The antibody studied here covers a patch of strands and adjoining loops on a Rieske domain-containing protein from Sulfolobaceae. Much of this surface lies near the start of the target's sequence and mixes hydrophobic side chains with polar amides and exposed backbone.

The target sequence is: MLTFTQINGYPVMVYNKDGINYYWLAGCPHKKRPLNDAKVYDDKIECPFHHAVFSLISGELLTPPKSKTPCINCKLVRIIVSNDKISFEGEPFIPQLPDKKS

The starting antibody Fv is: VH: EVQLVQSGAEVKKPGSSVKVSCKASGGIFSNFNISWVRQAPGQGLEWMGVIYLSLGTTNYAQKFQGRVTITADESTSTAYMELSSLRSEDTAVYYCARAYPLSTVLDYWGQGTLVTVSS VL: NFMLTQPHSVSESPGKTVTISCTRSSGNIERSLVQWYQQRPGSAPTTVIYENNKRPSGVPDRFSGSIDSSSNSASLTISGLKTEDEADYYCQSYDFLSNALVFGGGTKLTVL

Folding the sequences together gives this model.
């Protein structure tokens, strides 16, 4: 089960499997897009923008994005929760939707 | 036990600003996330914004962006909300509330501060 | 961006059970945790349910919360209704896209 929340201003997704919580920044590292509408299946999350697939257990890239732009160091940003504080494995960011067409 | 005590009621003229204080006791203030929520007479609760004290960052509801400023003073364990360019529709009770540790649950609320904007 | 819709008012007799609904307009209710607050006239809100179905210390077990995915709603249920339960009740969730807290419009509970 995947839920979305906020911790200290960062959007966070929490994946619960068999009573274990896995905490991830709720953004795709490819182009820093939000994952709130992502497909979730078989412990995996598929970004809706370029269809990169990541493990919700390890954070590792399983399927590369369908894009000419490469995804360098492409894995989910893990959030480590300890003693009411957080730290990140990787560089945190605030996910953003693509610019509106006007 | 966490307590939040707010400054007293204020009467303001349109076009002015108000700054409401929220003094915390208990807990570790630098770990608090303090939200501000207002309630116009006879109306529901409306979230205005938050300060994340551990990071020193803020986030504001779009409706209030540009008019609201949320700050804090760690030496006095006090958060502040300043609302500028006041109008009559800003008449409301303003609450501060602490988020539950590492969550979006508002578990402790101040007593509220009535701000009346009248010509 | 989503809204949380509550009935404007509900009423029921002492000793009976009341359920207050909170319907999410878009997106899945299960994707964000839901809180419930009680507010008596002239007082600040207090938490009666957090994280969908958990009670803070001091809240009676006659207060319960639930989620229904098929109707995309949360519910607060108060059994054994007492006159002291007469208050306004608000649901609250988190909107990922605006990174903001969202409150329902509130429900006035009258105990007849």
């Amino acid at each position: 089960m995947l839920t979305f929340t906020q911790i200290n201003g960062y959007p966070v997704m929490v994946y619960n499997k068999d009573g274990i919580n896995y905490y991830w920044l709720a953004g795709c590292p490819h182009k820093k897009r939000p994952l709130n509408d992502a497909k979730v299946y078989d412990d995996k999350i598929e970004c809706p923008f370029h269809h990169a697939v990541f493990s919700l257990i390890s954070g590792e890239l399983l399927t590369p994005p369908k894009s000419k732009t490469p995804c360098i160091n492409c894995k989910l940003v893990r959030i480590i929760v300890s003693n009411d504080k957080i730290s990140f494995e990787g560089e945190p960011f605030i996910p953003q939707l693509p610019d509106k067409k006007s | 036990e966490v307590q939040l005590v707010q400054s007293g009621a204020e009467v303001k003229k349109p076009g002015s600003s108000v700054k409401v204080s929220c003094k915390a006791s208990g807990g570790i203030f630098s770990n608090f996330n303090i939200s501000w929520v207002r309630q116009a007479p006879g109306q529901g609760l409306e979230w205005m914004g938050v300060i994340y004290l551990s990071l020193g960052t803020t986030n504001y509801a779009q409706k209030f962006q540009g008019r609201v400023t949320i700050t804090a003073d760690e030496s006095t364990s006090t958060a502040y909300m300043e609302l500028s360019s006041l109008r009559s529709e800003d008449t409301a009770v303003y609450y501060c509330a602490r988020a539950y540790p590492l969550s979006t649950v508002l578990d402790y609320w101040g007593q509220g501060t009535l701000v009346t904007v009248s010509s | 961006n989503f809204m949380l819709t509550q009935p404007h008012s509900v009423s029921e007799s002492p000793g009976k059970t009341v359920t207050i609904s909170c319907t999410r307009s878009s997106g899945n209710i299960e994707r964000s945790l839901v809180q419930w607050y009680q507010q008596r006239p002239g007082s600040a809100p207090t938490t009666v349910i957090y994280e969908n179905n958990k009670r803070p210390s001091g809240v009676p077990d006659r207060f319960s919360g639930s989620i229904d995915s098929s109707s995309n709603s949360a519910s607060l249920t108060i059994s054994g209704l007492k006159t002291e339960d007469e208050a306004d009740y608000y649901c609250q969730s988190y909107d990922f896209l605006s990174n903001a807290l969202v409150f329902g419009g509130g429900t006035k509970l009258t105990v007849l």

Numbering runs sequentially along each chain, without an antibody numbering scheme. At the start, the heavy chain gathers around target Gln6 through Tyr10, while the light chain covers target Phe4 and its surroundings. All structures and binding effects described here come from calculation rather than experiment. Each design is made from, and compared with, the best one so far, called the reference.

What happens on changing heavy-chain Tyr52 to Leu, given that the tyrosine hydrogen-bonds to target Gln6 and lies against Gln6, Asn8 and Gly9?

The change is predicted to weaken binding, so the starting antibody remains the reference. The complex cannot be modelled reliably, which leaves loss of the ring's broad contact as only a possible explanation.

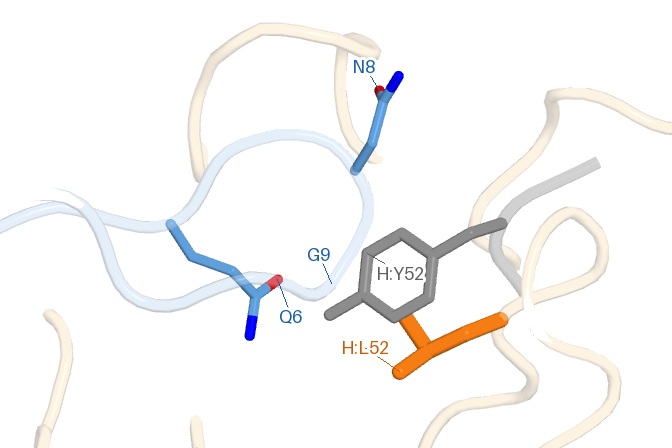
Heavy-chain Tyr52 to Leu, with the old side chain gray, the new one orange, and target Gln6, Asn8 and Gly9 blue. Throughout, dashed lines are the polar contacts of just the one model drawn; the text goes by what most predictions agree on, which may be fewer bonds.

Heavy-chain Ser103 only grazes target Gln6. How does Ser103 to Gly fare?

Predicted affinity is about the same, and serine stays. Glycine also just brushes Gln6. Neighboring heavy-chain Thr104 gains packing and a hydrogen bond with target Thr5, without evident benefit.

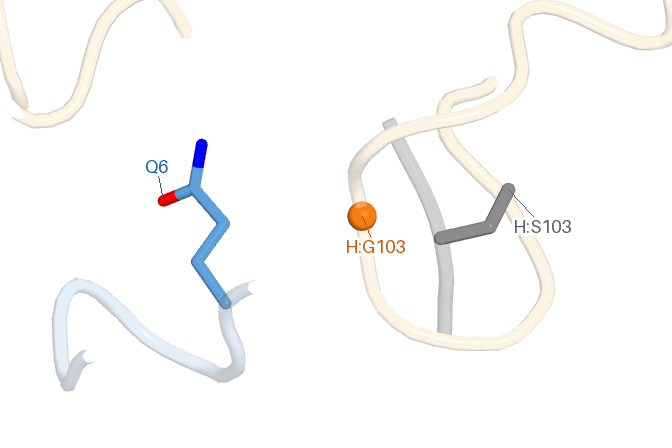
Heavy-chain Ser103 to Gly, beside target Gln6.

Light-chain Arg31 rests against target Phe4, and their backbones share a hydrogen bond. What does Arg31 to Lys do?

The calculation has no clear preference, so the reference stands. Lysine preserves both interactions, and heavy-chain Pro101 gains contact with target Asp84. One long, positively charged side chain seems able to stand in for the other.

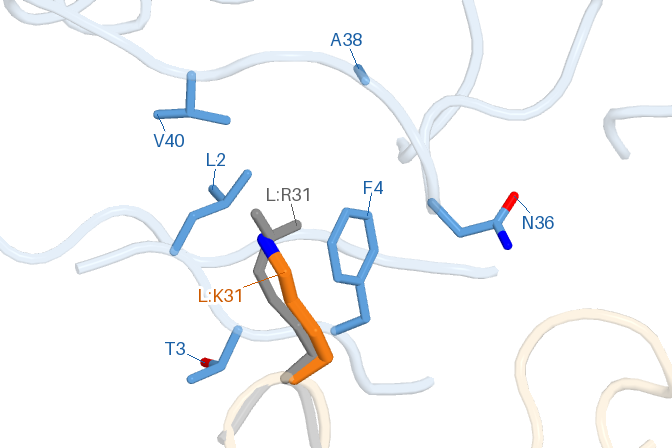
Light-chain Arg31 to Lys, with target Phe4, Asn36 and Ala38 among the residues shown.

What follows from changing light-chain Ser32 to Ala, where the serine makes only glancing contact with target Phe4?

Affinity is expected to hold steady, and the change is not kept. Alanine meets Phe4 just as lightly, while light-chain Leu97 picks up contact with target Pro34. The serine hydroxyl probably contributes little.

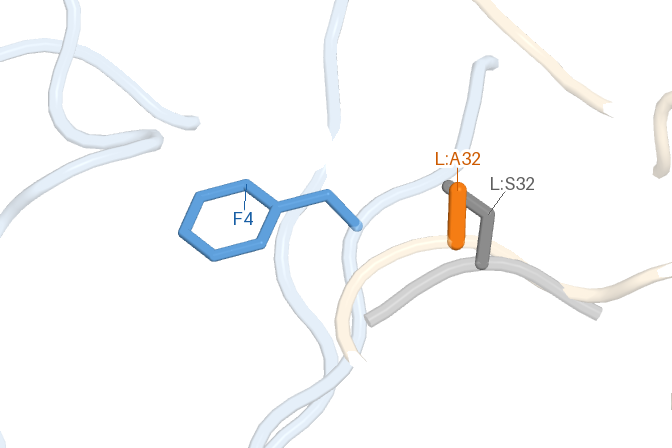
Light-chain Ser32 to Ala, next to target Phe4.

Heavy-chain Leu55, in the second binding loop, lies against target Asn8 and Tyr10. What is the effect of Leu55 to Arg?

This design is predicted to bind more tightly and becomes the reference. Arginine keeps both contacts and adds a hydrogen bond to the backbone of Asn8, although heavy-chain Tyr52 loses its packing against target Gln6. Arginine's long stem likely does the work of leucine while its polar tip engages the exposed backbone of the target loop.

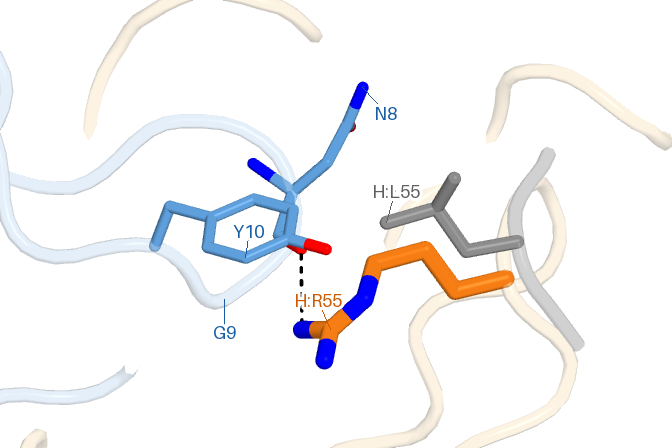
Heavy-chain Leu55 to Arg, with target Asn8, Gly9 and Tyr10.

Heavy-chain Thr104 sits just within reach of target Thr5 and Gln6. How does Thr104 to Tyr compare?

It is strongly disfavored by the calculation, and threonine stays. No dependable bound structure emerges, so contacts cannot explain the result. The ring may be too large for the space beside the target strand.

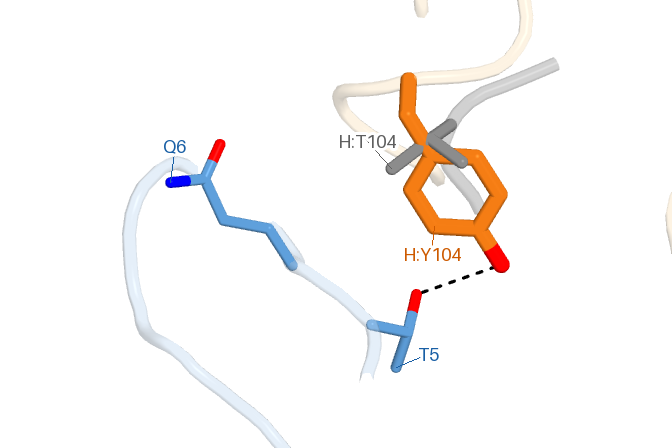
Heavy-chain Thr104 to Tyr, near target Thr5 and Gln6.

Heavy-chain Leu102 nestles against the hydrophobic target residues Ile7 and Val81. What comes of Leu102 to His?

Predicted binding is essentially unchanged, so leucine is retained. Histidine keeps the contact with Ile7 but not Val81. Elsewhere, hydrogen bonds form from the backbone of heavy-chain Pro101 to target Gln6 and the Asn8 backbone, and from light-chain Tyr94 to the backbone of target Thr5. These may offset the lost hydrophobic contact.

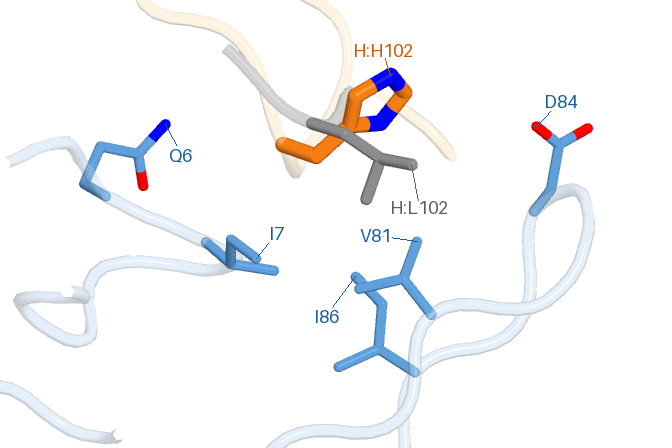
Heavy-chain Leu102 to His, with target residues including Ile7, Val81 and Asp84.

In the current reference, light-chain Arg31 hydrogen-bonds to the backbone of target Asn36 and Ala38 as well as engaging Phe4. What happens with Arg31 to Leu?

The change is expected to reduce affinity and is dropped. Leucine maintains the packing and backbone bond with Phe4 but loses the bonds to Asn36 and Ala38. A hydrocarbon side chain cannot donate hydrogen bonds, which may be why lysine substitutes here and leucine falls short.

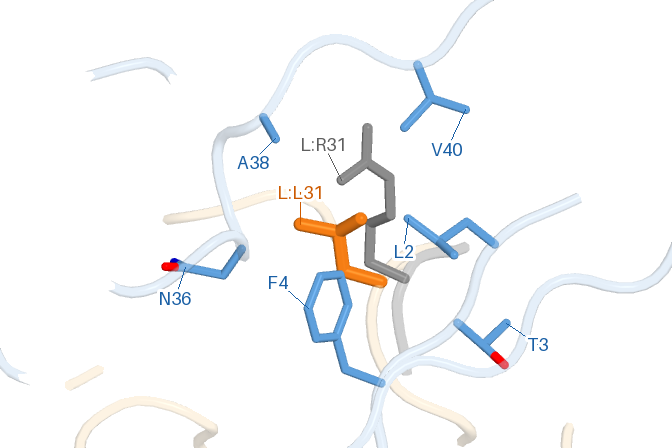
Light-chain Arg31 to Leu, with target residues including Phe4, Asn36 and Ala38.

Heavy-chain Tyr52 now lies over target Asn8 and Gly9. How does the design respond to Tyr52 to Thr?

It is predicted to bind more weakly, so tyrosine remains. Threonine reaches only Asn8. Heavy-chain Arg55 lets go of that residue and bonds to the backbone of target Gly9, while light-chain Asn99 shifts its hydrogen bond from target Gly9 to Gln6. The large ring seems both to cover this loop and to keep neighboring contacts in place.

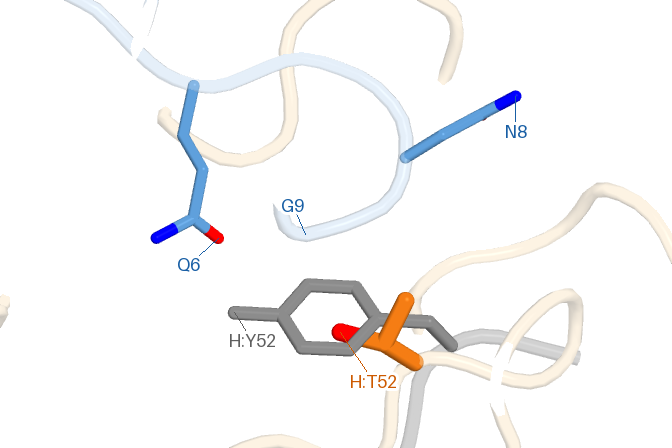
Heavy-chain Tyr52 to Thr, beside target Gln6, Asn8 and Gly9.

What results from changing heavy-chain Thr104 to His, where the threonine skims target Thr5 and Gln6?

A large loss of affinity is predicted, and the reference is unchanged. As with tyrosine, the bound arrangement is too uncertain to interpret. The two results together suggest that this position has little room for a ring.

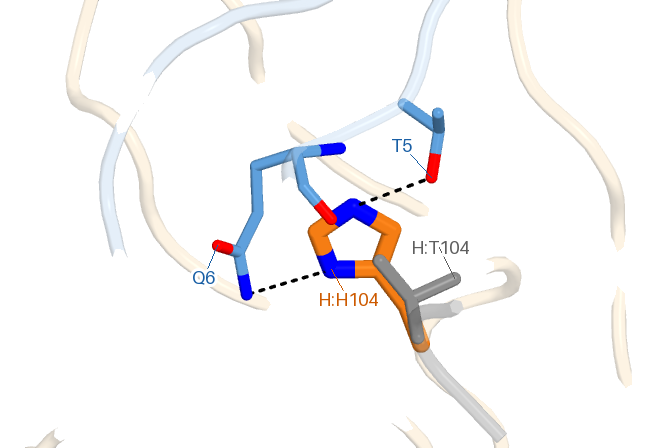
Heavy-chain Thr104 to His, alongside target Thr5 and Gln6.

Heavy-chain Tyr100, in the third binding loop, has only marginal contact with target Asp84. What does Tyr100 to Lys bring?

The change is predicted to strengthen binding greatly, and this design becomes the reference. Lysine itself makes no persistent contact with the target. Heavy-chain Pro101 and Leu102 now meet target Asp84, and heavy-chain Tyr52 regains target Gln6, while heavy-chain Ser54 loses its hydrogen bond to target Asn8. Attraction to the negatively charged Asp84 or a resettling of the loop could contribute, but the contacts do not clearly account for so large an effect.

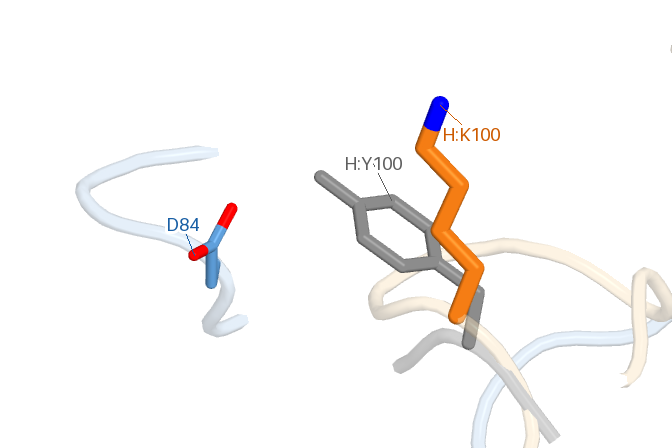
Heavy-chain Tyr100 to Lys, shown with target Asp84.

With heavy-chain Arg55 and Lys100 in place, heavy-chain Tyr52 covers target Gln6, Asn8 and Gly9. How does Tyr52 to Leu fare in this setting?

The design is predicted to bind much more weakly and is set aside. Leucine merely brushes Gly9, and heavy-chain Asn33 loses its hydrogen bond to target Asn8, though light-chain Leu97 gains contact with target Pro34. Like threonine, leucine apparently cannot replace the broad, flat face of tyrosine.

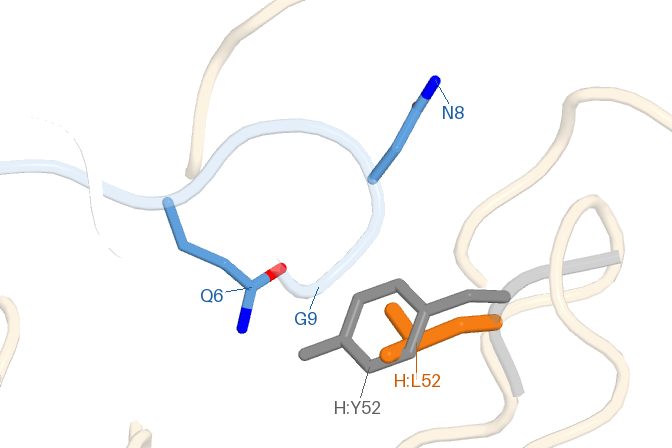
Heavy-chain Tyr52 to Leu, with target Gln6, Asn8 and Gly9.

Heavy-chain Ser103 still makes only faint contact with target Gln6. What is the effect of Ser103 to His?

This change is expected to reduce affinity sharply and is not carried forward. The histidine backbone hydrogen-bonds to Gln6, but the bond between heavy-chain Asn33 and target Asn8 disappears. Heavy-chain Tyr52 and Pro101 also lose their packing against target Gln6 and Asp84, respectively. Accommodating the larger side chain probably disturbs the surrounding interface.

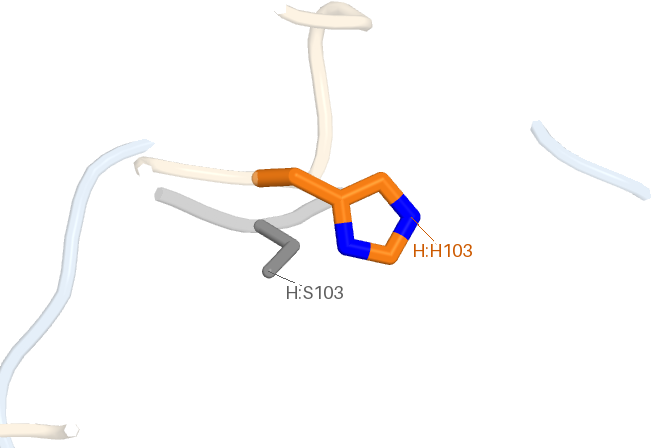
Heavy-chain Ser103 to His, in close-up.

Heavy-chain Leu102 now contacts target Ile7, Val81 and Asp84. What happens on changing Leu102 to Ile?

Isoleucine is disfavored by the calculation, so leucine stays. The new side chain lies against target Ile7 and Ile86. Hydrogen bonds form from heavy-chain Ser54 to target Asn8, and from the backbones of heavy-chain Pro101 and Ser103 to target Gln6. However, heavy-chain Asn33 loses its bond to Asn8, and heavy-chain Pro101 and Thr104 lose packing against target Asp84 and Gln6, respectively. Since histidine is tolerated in an earlier reference, the difficulty may be that isoleucine branches right next to the backbone.

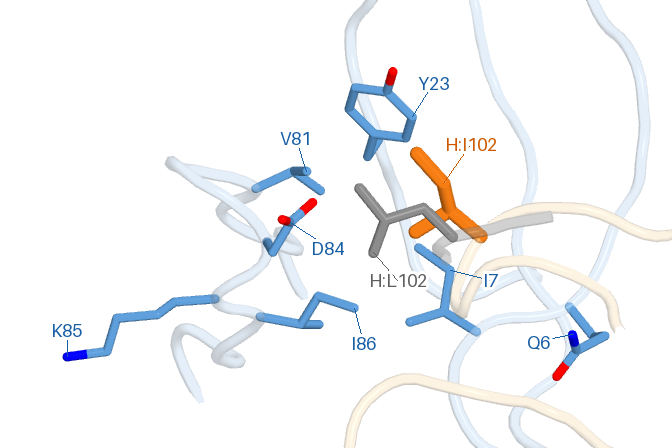
Heavy-chain Leu102 to Ile, with target residues including Ile7, Val81, Asp84 and Ile86.

Light-chain Arg31 continues to engage target Phe4 and the backbone of Asn36 and Ala38. How does Arg31 to Lys compare with this reference?

The two are expected to bind about equally well, and arginine is kept. Lysine holds on to Phe4 and the Asn36 backbone, giving up only the bond to Ala38. A long side chain with a positive, hydrogen-bonding tip again appears sufficient.

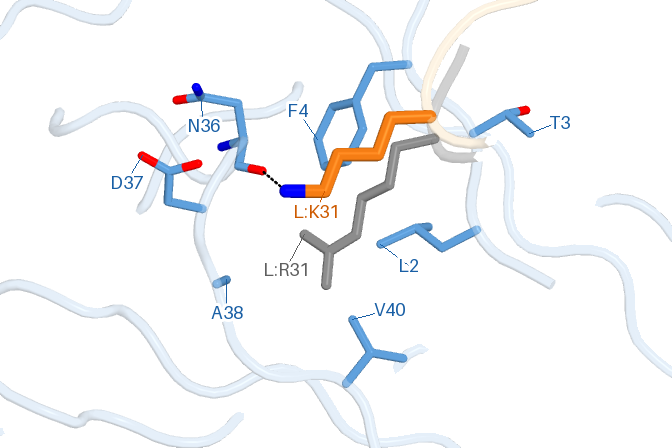
Light-chain Arg31 to Lys, amid target residues including Phe4, Asn36 and Ala38.

Heavy-chain Ser103 lightly touches target Gln6, in a loop that now carries Lys100. What does Ser103 to Gly do here?

It is expected to enhance affinity, making this design the reference. The glycine backbone hydrogen-bonds to both the backbone and side chain of Gln6. The backbone of heavy-chain Pro101 bonds to target Gln6 and the Asn8 backbone, and heavy-chain Ser54 recovers its bond to Asn8. In exchange, heavy-chain Tyr52 loses packing against Gln6, and heavy-chain Pro101 and Leu102 lose contact with target Asp84. Having no side chain may let glycine bring the loop snugly against the target strand. The same change is neutral in the starting antibody, so its benefit seems to depend on heavy-chain Arg55, Lys100 or both.

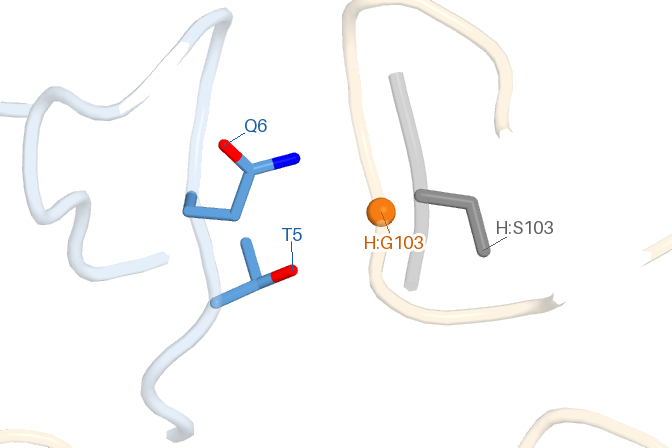
Heavy-chain Ser103 to Gly, next to target Thr5 and Gln6.

The best design overall combines the heavy-chain changes Leu55 to Arg, Tyr100 to Lys and Ser103 to Gly. It is predicted to bind far more tightly than the starting antibody, and its interface is modelled with confidence.

Its sequence is: VH: EVQLVQSGAEVKKPGSSVKVSCKASGGIFSNFNISWVRQAPGQGLEWMGVIYLSRGTTNYAQKFQGRVTITADESTSTAYMELSSLRSEDTAVYYCARAKPLGTVLDYWGQGTLVTVSS VL: NFMLTQPHSVSESPGKTVTISCTRSSGNIERSLVQWYQQRPGSAPTTVIYENNKRPSGVPDRFSGSIDSSSNSASLTISGLKTEDEADYYCQSYDFLSNALVFGGGTKLTVL

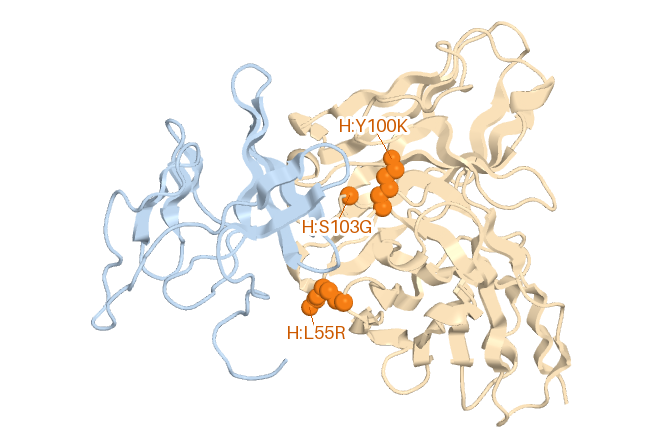
The whole final complex, with the target pale blue, the antibody pale orange, and side chains that differ from the start as orange spheres.

Against this target, the predictions favor a binder that follows the stretch from Phe4 to Tyr10 closely and hydrogen-bonds to its backbone and amide side chains. Around the target loop bearing Asn8, that means a broad aromatic ring at heavy-chain position 52, arginine at 55, and small polar partners such as heavy-chain Asn33 and Ser54. Along the strand, the preferred heavy-chain loop has Pro101 and Gly103 supplying backbone bonds, Leu102 covering target Ile7, and lysine rather than tyrosine at position 100.

On the light-chain side, the calculation prefers a long, positive residue at position 31, beside target Phe4. Light-chain Tyr94 and Phe96 also surround Phe4, and light-chain Asn99 bonds to the backbone of target Gly9, although no design tests these positions. The predictions argue against leucine or threonine at heavy-chain 52, isoleucine at 102, bulky rings at 103 or 104, and leucine at light-chain 31. A residue that only grazes this target does not necessarily have room to grow.